The starting design was a 225-residue antibody Fv modelled against the PqqA binding protein of Hyphomicrobiales, or possibly one domain of it.

Target sequence: MSGEAPPLSPAVVPRLPRGVRFSRDEARGRFVLLAPERILEPDEIAVEILRRIDGEATLGEIVDQLARDFAAPREEVAADVEEFLRGLNEKGMIEL

Starting design: VH: QVQLQESGPGLVKPSQTLSLTCTVSAYDDDYYYEWNWIRQHPGKGLEWIGYIDDEESTEYNPSLKSRVTISRDTSKNQFSLKLSSVTAADTAVYYCARAYGNGYFSSWGQGTTLTVSS VL: DIQMTQSPSSLSASVGDRVTITCRASQNILFDLAWYQQKPGKVPKPLIYSADILASGVPSRFSGSGSGTDFTLTISSLQPEDVATYFCHQSYSLPWTFGAGTKLELK

Folding the sequences together gives this model.
Amino acid sequence: MSGEAPPLSPAVVPRLPRGVRFSRDEARGRFVLLAPERILEPDEIAVEILRRIDGEATLGEIVDQLARDFAAPREEVAADVEEFLRGLNEKGMIEL
Amino acid sequence: QVQLQESGPGLVKPSQTLSLTCTVSAYDDDYYYEWNWIRQHPGKGLEWIGYIDDEESTEYNPSLKSRVTISRDTSKNQFSLKLSSVTAADTAVYYCARAYGNGYFSSWGQGTTLTVSS
Amino acid sequence: DIQMTQSPSSLSASVGDRVTITCRASQNILFDLAWYQQKPGKVPKPLIYSADILASGVPSRFSGSGSGTDFTLTISSLQPEDVATYFCHQSYSLPWTFGAGTKLELK
């Protein structure tokens, strides 16, 4: 298993750490992820994931909602969400 | 999930100061939250009273601001409401609630009834 | 202060009915609207936030829609356990304010 981390538990509750905020830039009509020394502009899929991170929902619940709302295969949604969250976690922009 | 529990006297006389405490299962200093008080009057709706956040900043409903103080005691995992000069109009069920920095109350306490009676 | 007007104030419906409850804000609140369910003798429970996102654990028969000033909560097929009072709430501008509630009863 080359360079792979173990799968995320579906029971994990993703949360933005102190100093990181998901916000809407009203002037530009877009969403941004703000951190102390950087600003990221998430793509459309990332926005939908981030909108569901409310400090209460589990990874499993987020995946279930997205698969239902977009009529997408759950396994593919789970893989995409996990990849996104691991990428943010490596940047210190989400806690898992 | 976080658990919140209100405690207080149940009955207060007019002109006195109401003091309520919300006990939180654990504060989490790694995240930003707003710790709210909300009340529900008999036959009326819900009214937001105010909050204290994890930086100890407060915001109060202007309708109550002159009579309200919200404070934290992180060593006891608590935050508190004081409402001075109560009248019968302050009779309500009082709730504490946590918000994730967006005014969405994801977690609520069980509520405690306060009656103001002479 | 932003006034939140709910309608109807009460309604009766049968199991299986589609139920629609509305909330109107006195000014543009974008999508900063939440819906709460309160069953008799219970604490309010979150249903919907950001106008259209289901809160954790909420059945998919609930949905929210709208933006700006006009918002709708829909129950696609009413169940007996949905008997409750429903409140909308804006978080766009302080002070945060609630609608007066809509009481839903079974026929």

All structures and binding effects described here were computed, not measured. Binder residues carry H: or L: for the heavy or light chain, target residues have no prefix, and numbering is sequential along each chain.

The heavy chain lay across target loops. In CDR-H1, H:D28 formed a salt bridge with R15, H:Y31 rested against R15 and E95, and the backbone hydrogen-bonded to R18. CDR-H3 met L16, D54, G55 and E56. On the light chain, CDR-L1 covered strand residues R24 and F31, while CDR-L2 faced helical residues R51, R52, E61 and Q65. This design was the first baseline, the best design so far against which each step was judged.

## Step 1

Mutant L:D52->G was predicted to preserve target binding. The CDR-L2 aspartate had formed a salt bridge with R51, which glycine cannot make. That pairing therefore seemed dispensable, although the variant could not be placed reliably enough to show why. The baseline was unchanged.

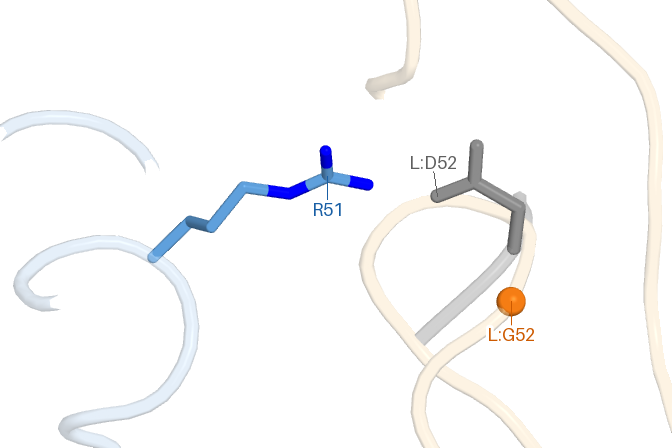
L:D52->G beside R51, with the old side chain in gray, the new residue in orange and the target in blue. Dashes in these pictures mark polar contacts in a single prediction; some don't hold up in repeat predictions, and the text doesn't count them.

## Step 2

Adding H:Y100->G was expected to weaken binding, and the change was dropped. This CDR-H3 tyrosine had lain against D54 and G55 and hydrogen-bonded to the L16 backbone. The variant's pose was uncertain, but glycine presumably removed a useful bridge between two target loops.

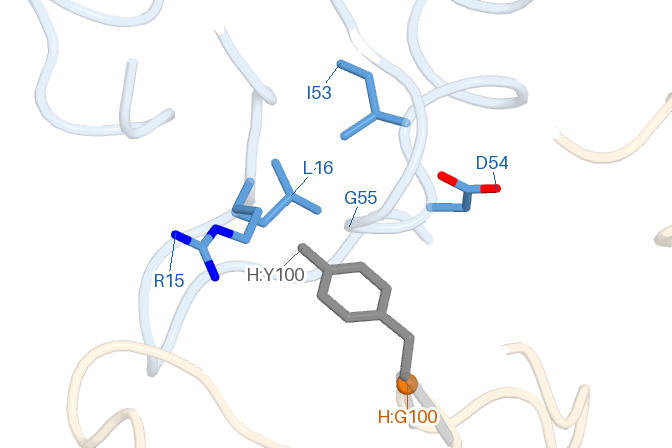
H:Y100->G laid onto the earlier pose, with R15, L16, I53, D54 and G55.

## Step 3

Predicted affinity after H:Y32->P/H:Y104->R stood about level with that of the baseline, which was retained. In CDR-H1, proline traded a marginal contact with R21 for packing against R18. In CDR-H3, arginine gave up the tyrosine's contact with D54 and only grazed I53. The pose shifted: H:Y31 gained a hydrogen bond to the L16 backbone, while L:Y49 released D54 and L:L54 released Q65. Gains and losses may have cancelled.

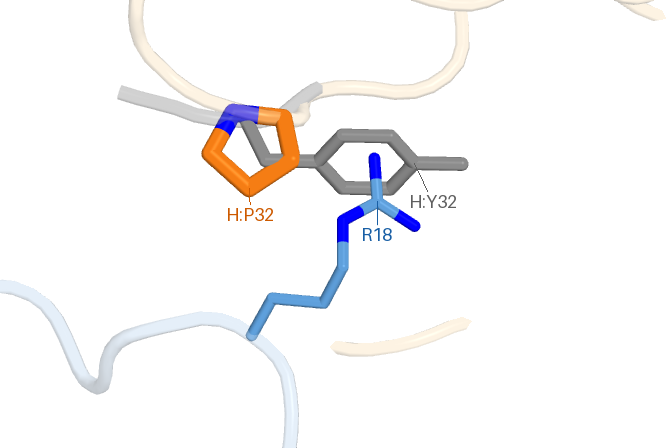
H:Y32->P near R18, with the old binder laid onto the new pose.

## Step 4

With H:S107->D/L:L30->D, the design ranked below the baseline in predicted binding and was set aside. H:S107 in CDR-H3 had hydrogen-bonded to E56, and L:L30 in CDR-L1 had leaned on R24. No reliable pose emerged. Repulsion between the new carboxylates and nearby E56 and E26 was plausible, but neither change was tested alone.

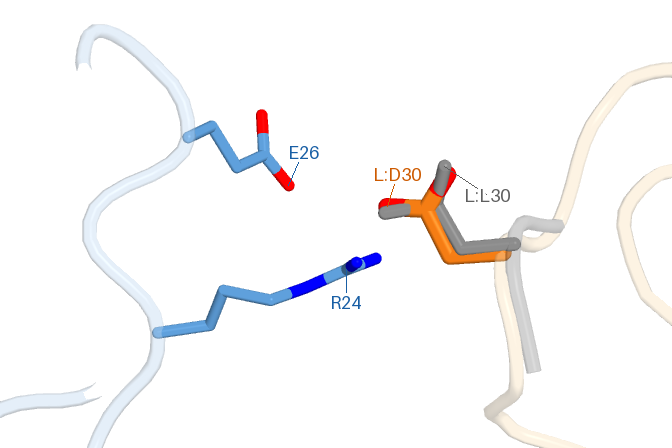
L:L30->D laid onto the earlier pose, with R24 and E26.

## Step 5

Swapping in H:D30->E/H:Y31->N left a weaker predicted binder, so neither CDR-H1 change was kept. H:D30 had shared a main-chain hydrogen bond with R18, and H:Y31 had covered R15 and E95. The new contacts could not be assigned with confidence. Glutamate can in principle keep a backbone bond, so replacing the ring with a small polar amide seemed the likelier cost.

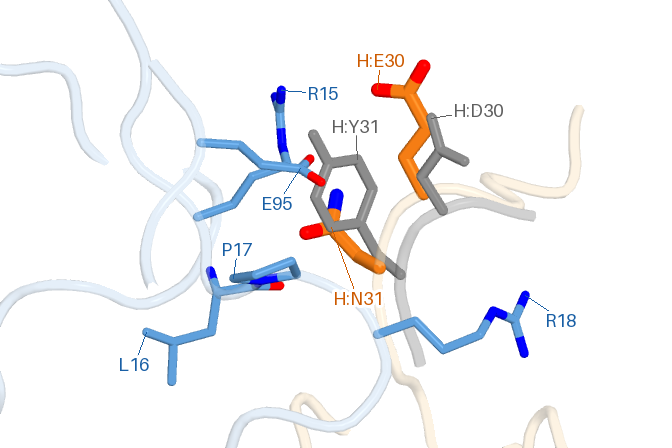
H:D30->E/H:Y31->N with R15, L16, P17, R18 and E95.

## Step 6

Mutant L:Y49->G preserved computed binding, and the baseline stayed. This framework tyrosine had hydrogen-bonded to the R51 backbone and to D54, against which it also packed. Glycine made no lasting contact. The contacts did not explain why so large a deletion was tolerated.

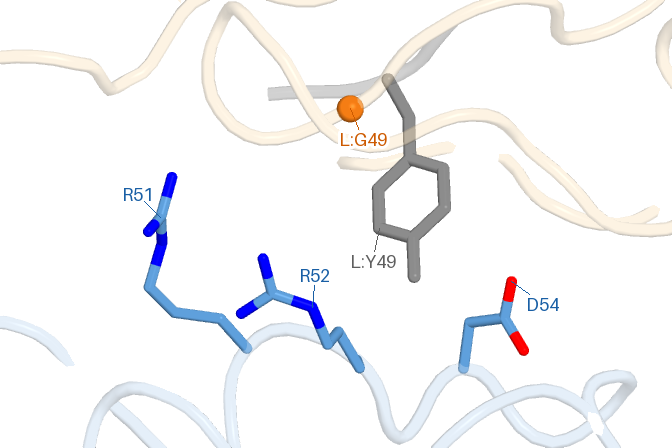
L:Y49->G with R51, R52 and D54.

## Step 7

Adding H:Y100->H/L:A55->K was predicted to tighten binding, and both changes were carried forward. Histidine kept the hydrogen bond to the L16 backbone and the contacts with D54 and G55, and also nestled against R15 and L16. In CDR-L2, an alanine that had only brushed Q65 became a lysine salt-bridged to E56.

Elsewhere, H:Y32 gained a main-chain bond with L16, while hydrogen bonds from L:Y49 to D54 and L:L54 to Q65 were lost. The compact polar ring may have fitted better between the loops, and lysine may have complemented the acidic one, but their contributions were not separated.

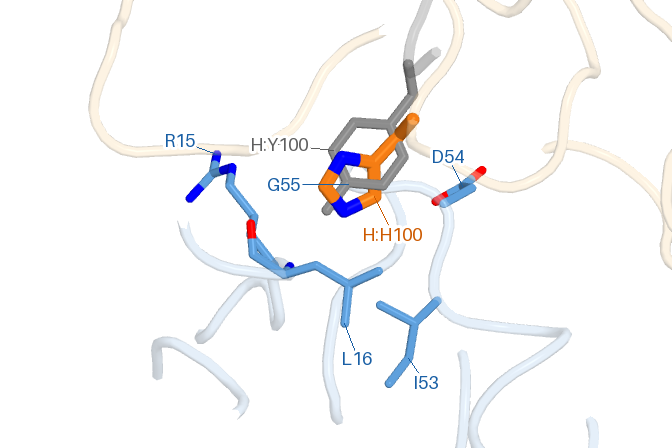
H:Y100->H among R15, L16, I53, D54 and G55.

## Step 8

Modelled affinity after L:D32->I stood roughly level with the baseline, and the change was not adopted. The CDR-L1 aspartate had paired with R24 and touched target F31, whereas isoleucine kept only the latter contact. A nonpolar partner for that ring may have offset the lost salt bridge.

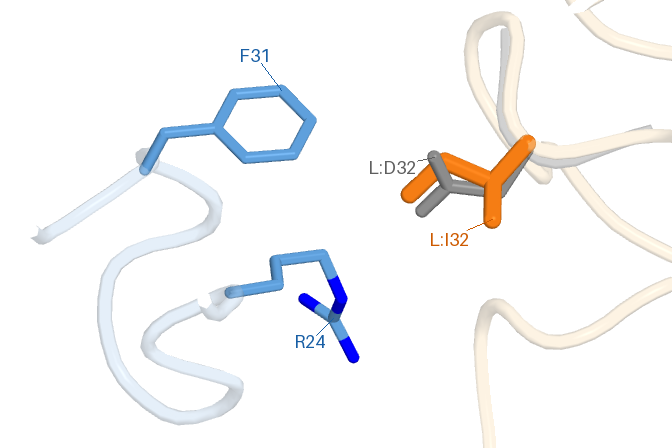
L:D32->I with target R24 and F31.

## Step 9

With H:Y31->R, the design fell below the baseline as a predicted binder and was discarded. Tyrosine had rested on R15 and E95, but arginine found no stable partner. The main-chain bond from H:Y32 to L16 and a hydrogen bond from L:S93 to E26 also disappeared. A positive charge beside R15 was probably unfavorable despite the neighboring E95.

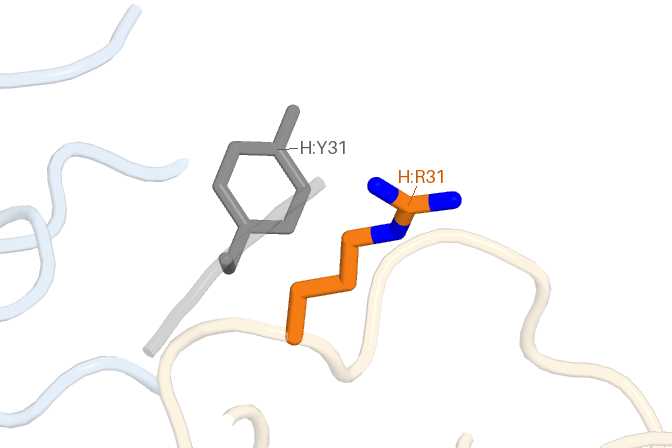
H:Y31->R with the old binder laid onto the new pose and no target residue close enough to draw.

## Step 10

Swapping in H:Y32->M/L:I53->K gave a far weaker predicted binder, which was rejected. H:Y32 had bonded to L16 through the backbone and lain against R21, while L:I53 in CDR-L2 had packed against R51 and R52. The variant had no dependable pose. Lysine beside these arginines suggested charge repulsion, although the methionine could also have contributed.

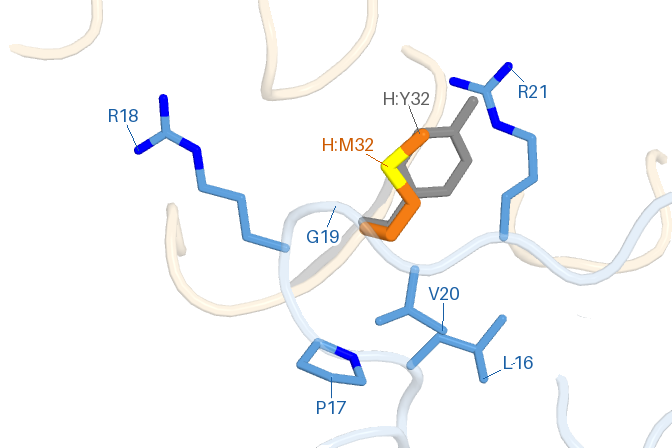
H:Y32->M alongside the target segment from L16 to R21.

## Step 11

Mutant H:R98->H/L:D32->L left predicted binding about the same, and the baseline was kept. Histidine in CDR-H3 lost the salt bridge to E56 without a steady replacement. Leucine lost the bridge to R24 but stayed against target F31, as isoleucine had. H:H100 also withdrew from R15 and L16. New hydrogen bonds from L:Y49 to D54 and from L:Y92 to R24 may have compensated.

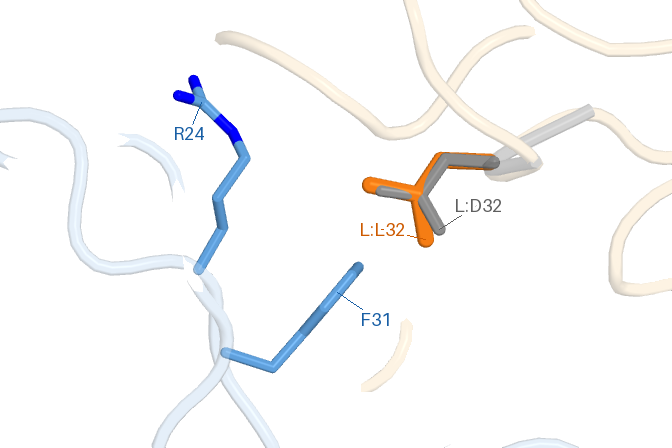
L:D32->L with target R24 and F31.

## Step 12

Adding H:Y31->L/H:Y32->N made computed binding tighter, and the pair entered the baseline. In a shifted pose, leucine remained against E95 and used its backbone to hydrogen-bond to R15. Asparagine gave up the tyrosine's contact with R21, lay against P17 and hydrogen-bonded to the backbones of L16 and R18.

H:D29 gained a salt bridge with R15, and H:Y33 added contacts with R15 and G55, although H:D30 and H:D54 lost backbone bonds to R18. Leucine plausibly supplied the uncharged packing surface that asparagine and arginine had lacked at H:31, while the short amide at H:32 may have suited the target's loop backbone. Neither change was isolated.

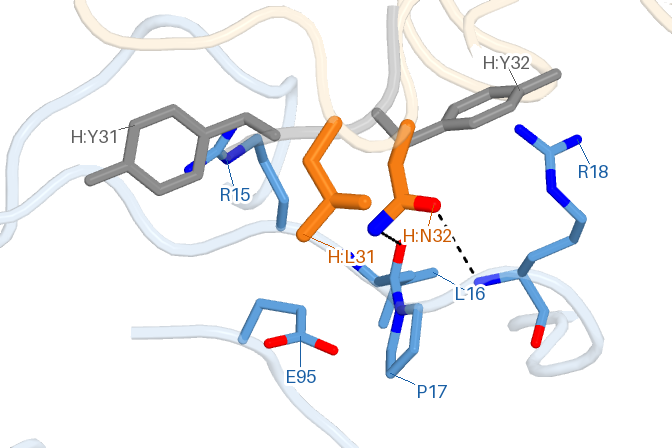
H:Y31->L/H:Y32->N with R15 to R18 and E95, the old binder laid onto the new pose.

## Step 13

Predicted affinity after L:L30->Y/L:W96->Y stood above that of the baseline, and both changes were kept. L:Y30 retained the leucine's packing against R24 and E26 and added a hydrogen bond to E26. Position L:96 in CDR-L3 made no persistent target contact before or after.

Hydrogen bonds also formed from L:Y92 to E26 and from H:N32 to the V20 backbone, while CDR-H1 lost some links to R15 and R18. A neutral donor may have suited E26 better than the aspartate of step 4, though an indirect effect of L:Y96 remained possible.

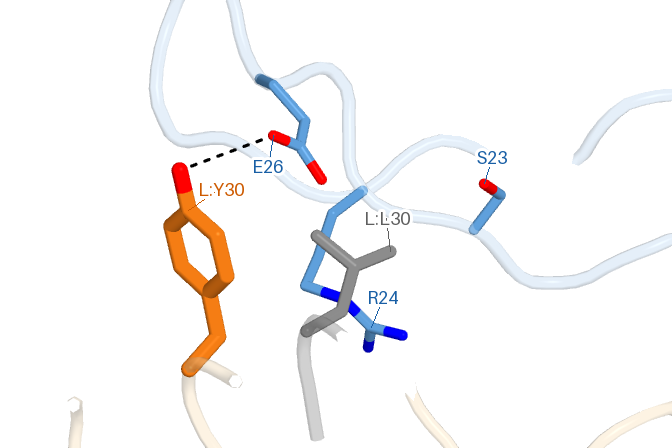
L:L30->Y with S23, R24 and E26.

## Step 14

With L:F31->P, the design ranked above the baseline in predicted binding and replaced it. By this stage the CDR-L1 phenylalanine only skimmed R51, whereas proline sat against target R24 and F31. L:S56 gained a hydrogen bond to Q65, and L:Y30 stopped packing against E26. Proline probably offered a compact nonpolar surface to the strands and may also have stiffened its own loop.

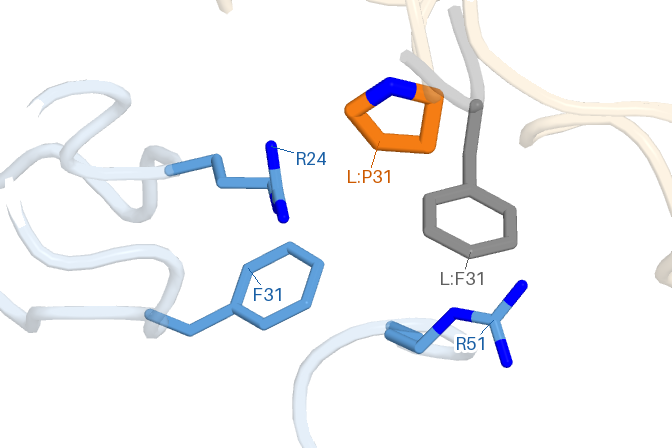
L:F31->P with target R24, F31 and R51.

## Step 15

Swapping in H:Y104->S/L:Y92->W left a weaker modelled binder, and the pair was dropped. H:Y104 had both packed against and hydrogen-bonded to D54, while serine held no steady contact. In CDR-L3, tryptophan exchanged a hydrogen bond to E26 for packing against R24 and E26. These losses apparently outweighed new links from L:Y49 to the R52 backbone and from L:K55 to D54, but either change could have been responsible.

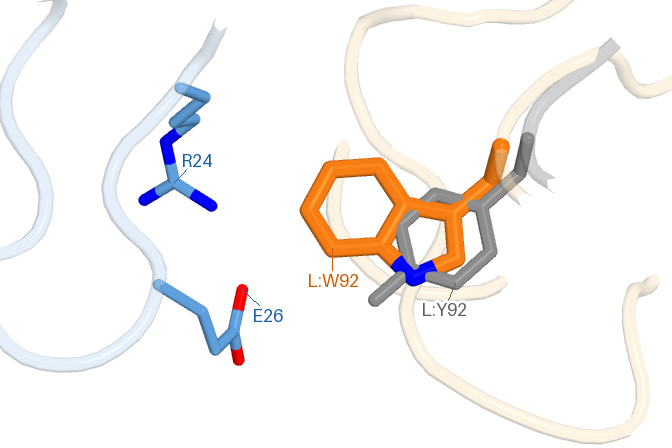
L:Y92->W with R24 and E26.

## Step 16

Mutant H:E34->T/H:A99->Q showed enhanced predicted binding and became the baseline. Neither position, in CDR-H1 and CDR-H3 respectively, contacted the target steadily before or after. Elsewhere, H:N32 settled against L16, H:H100 reached I53 and H:D54 formed a salt bridge with R18. Contacts from H:S107 to E56, L:L54 to Q65 and L:S56 to E61 were lost. The effect was presumably indirect, perhaps through loop shape, but the contacts did not establish a cause.

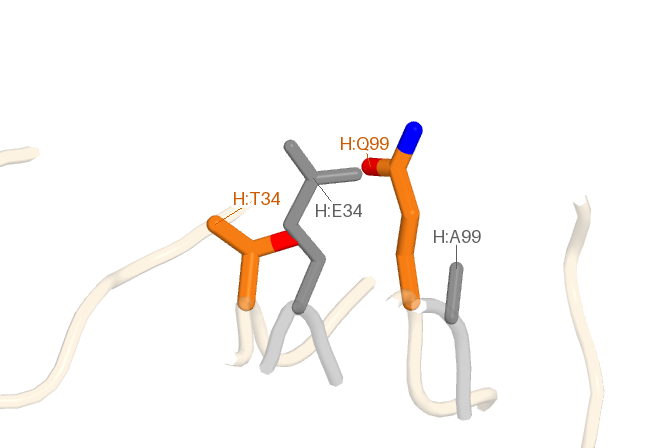
H:E34->T/H:A99->Q, with no target residue close enough to draw.

## Final design

The design from step 16 was the best overall and was predicted to bind far better than the start. It carried H:Y31->L/H:Y32->N/H:E34->T/H:A99->Q/H:Y100->H and L:L30->Y/L:F31->P/L:A55->K/L:W96->Y.

Final sequence: VH: QVQLQESGPGLVKPSQTLSLTCTVSAYDDDLNYTWNWIRQHPGKGLEWIGYIDDEESTEYNPSLKSRVTISRDTSKNQFSLKLSSVTAADTAVYYCARQHGNGYFSSWGQGTTLTVSS VL: DIQMTQSPSSLSASVGDRVTITCRASQNIYPDLAWYQQKPGKVPKPLIYSADILKSGVPSRFSGSGSGTDFTLTISSLQPEDVATYFCHQSYSLPYTFGAGTKLELK

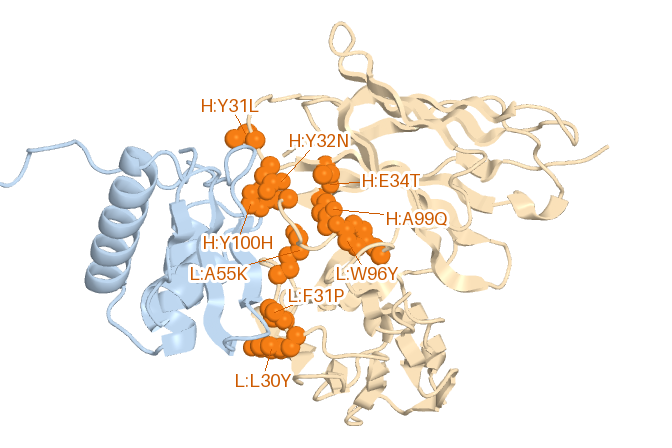
The final complex, with the target in pale blue, the binder in pale orange and side chains that differ from the start as orange spheres.

In the confidently modelled final interface, the heavy chain spanned the loops around R15 and D54. There the predictions favored a hydrogen-bonding ring at H:100, with histidine reaching the backbones of L16 and G55, and an uncharged packing residue at H:31 beside a short amide at H:32. Acidic H:D28 paired with R15, and H:D30, H:D54 and H:E55 paired with R18. On the acidic loop, H:Y104 engaged D54, while H:R98 and H:S106 engaged E56.

On the light chain, the predictions favored tyrosine at L:30 against R24, proline at L:31 against R24 and F31, and a nonpolar residue at L:53 across R51 and R52. L:K55, L:Y96, H:T34 and H:Q99 arrived in favorable pairs, although none was among the final contacts. L:Y49 and the salt bridges of L:D32, L:D52 and H:R98 appeared replaceable where tested.

The predictions argued most directly against glycine at H:100 and arginine at H:31. Paired changes suggested also avoiding lysine facing R51 and R52, acids facing E26 or E56, small polar residues at H:31 or H:104, and possibly methionine at H:32 or tryptophan at L:92.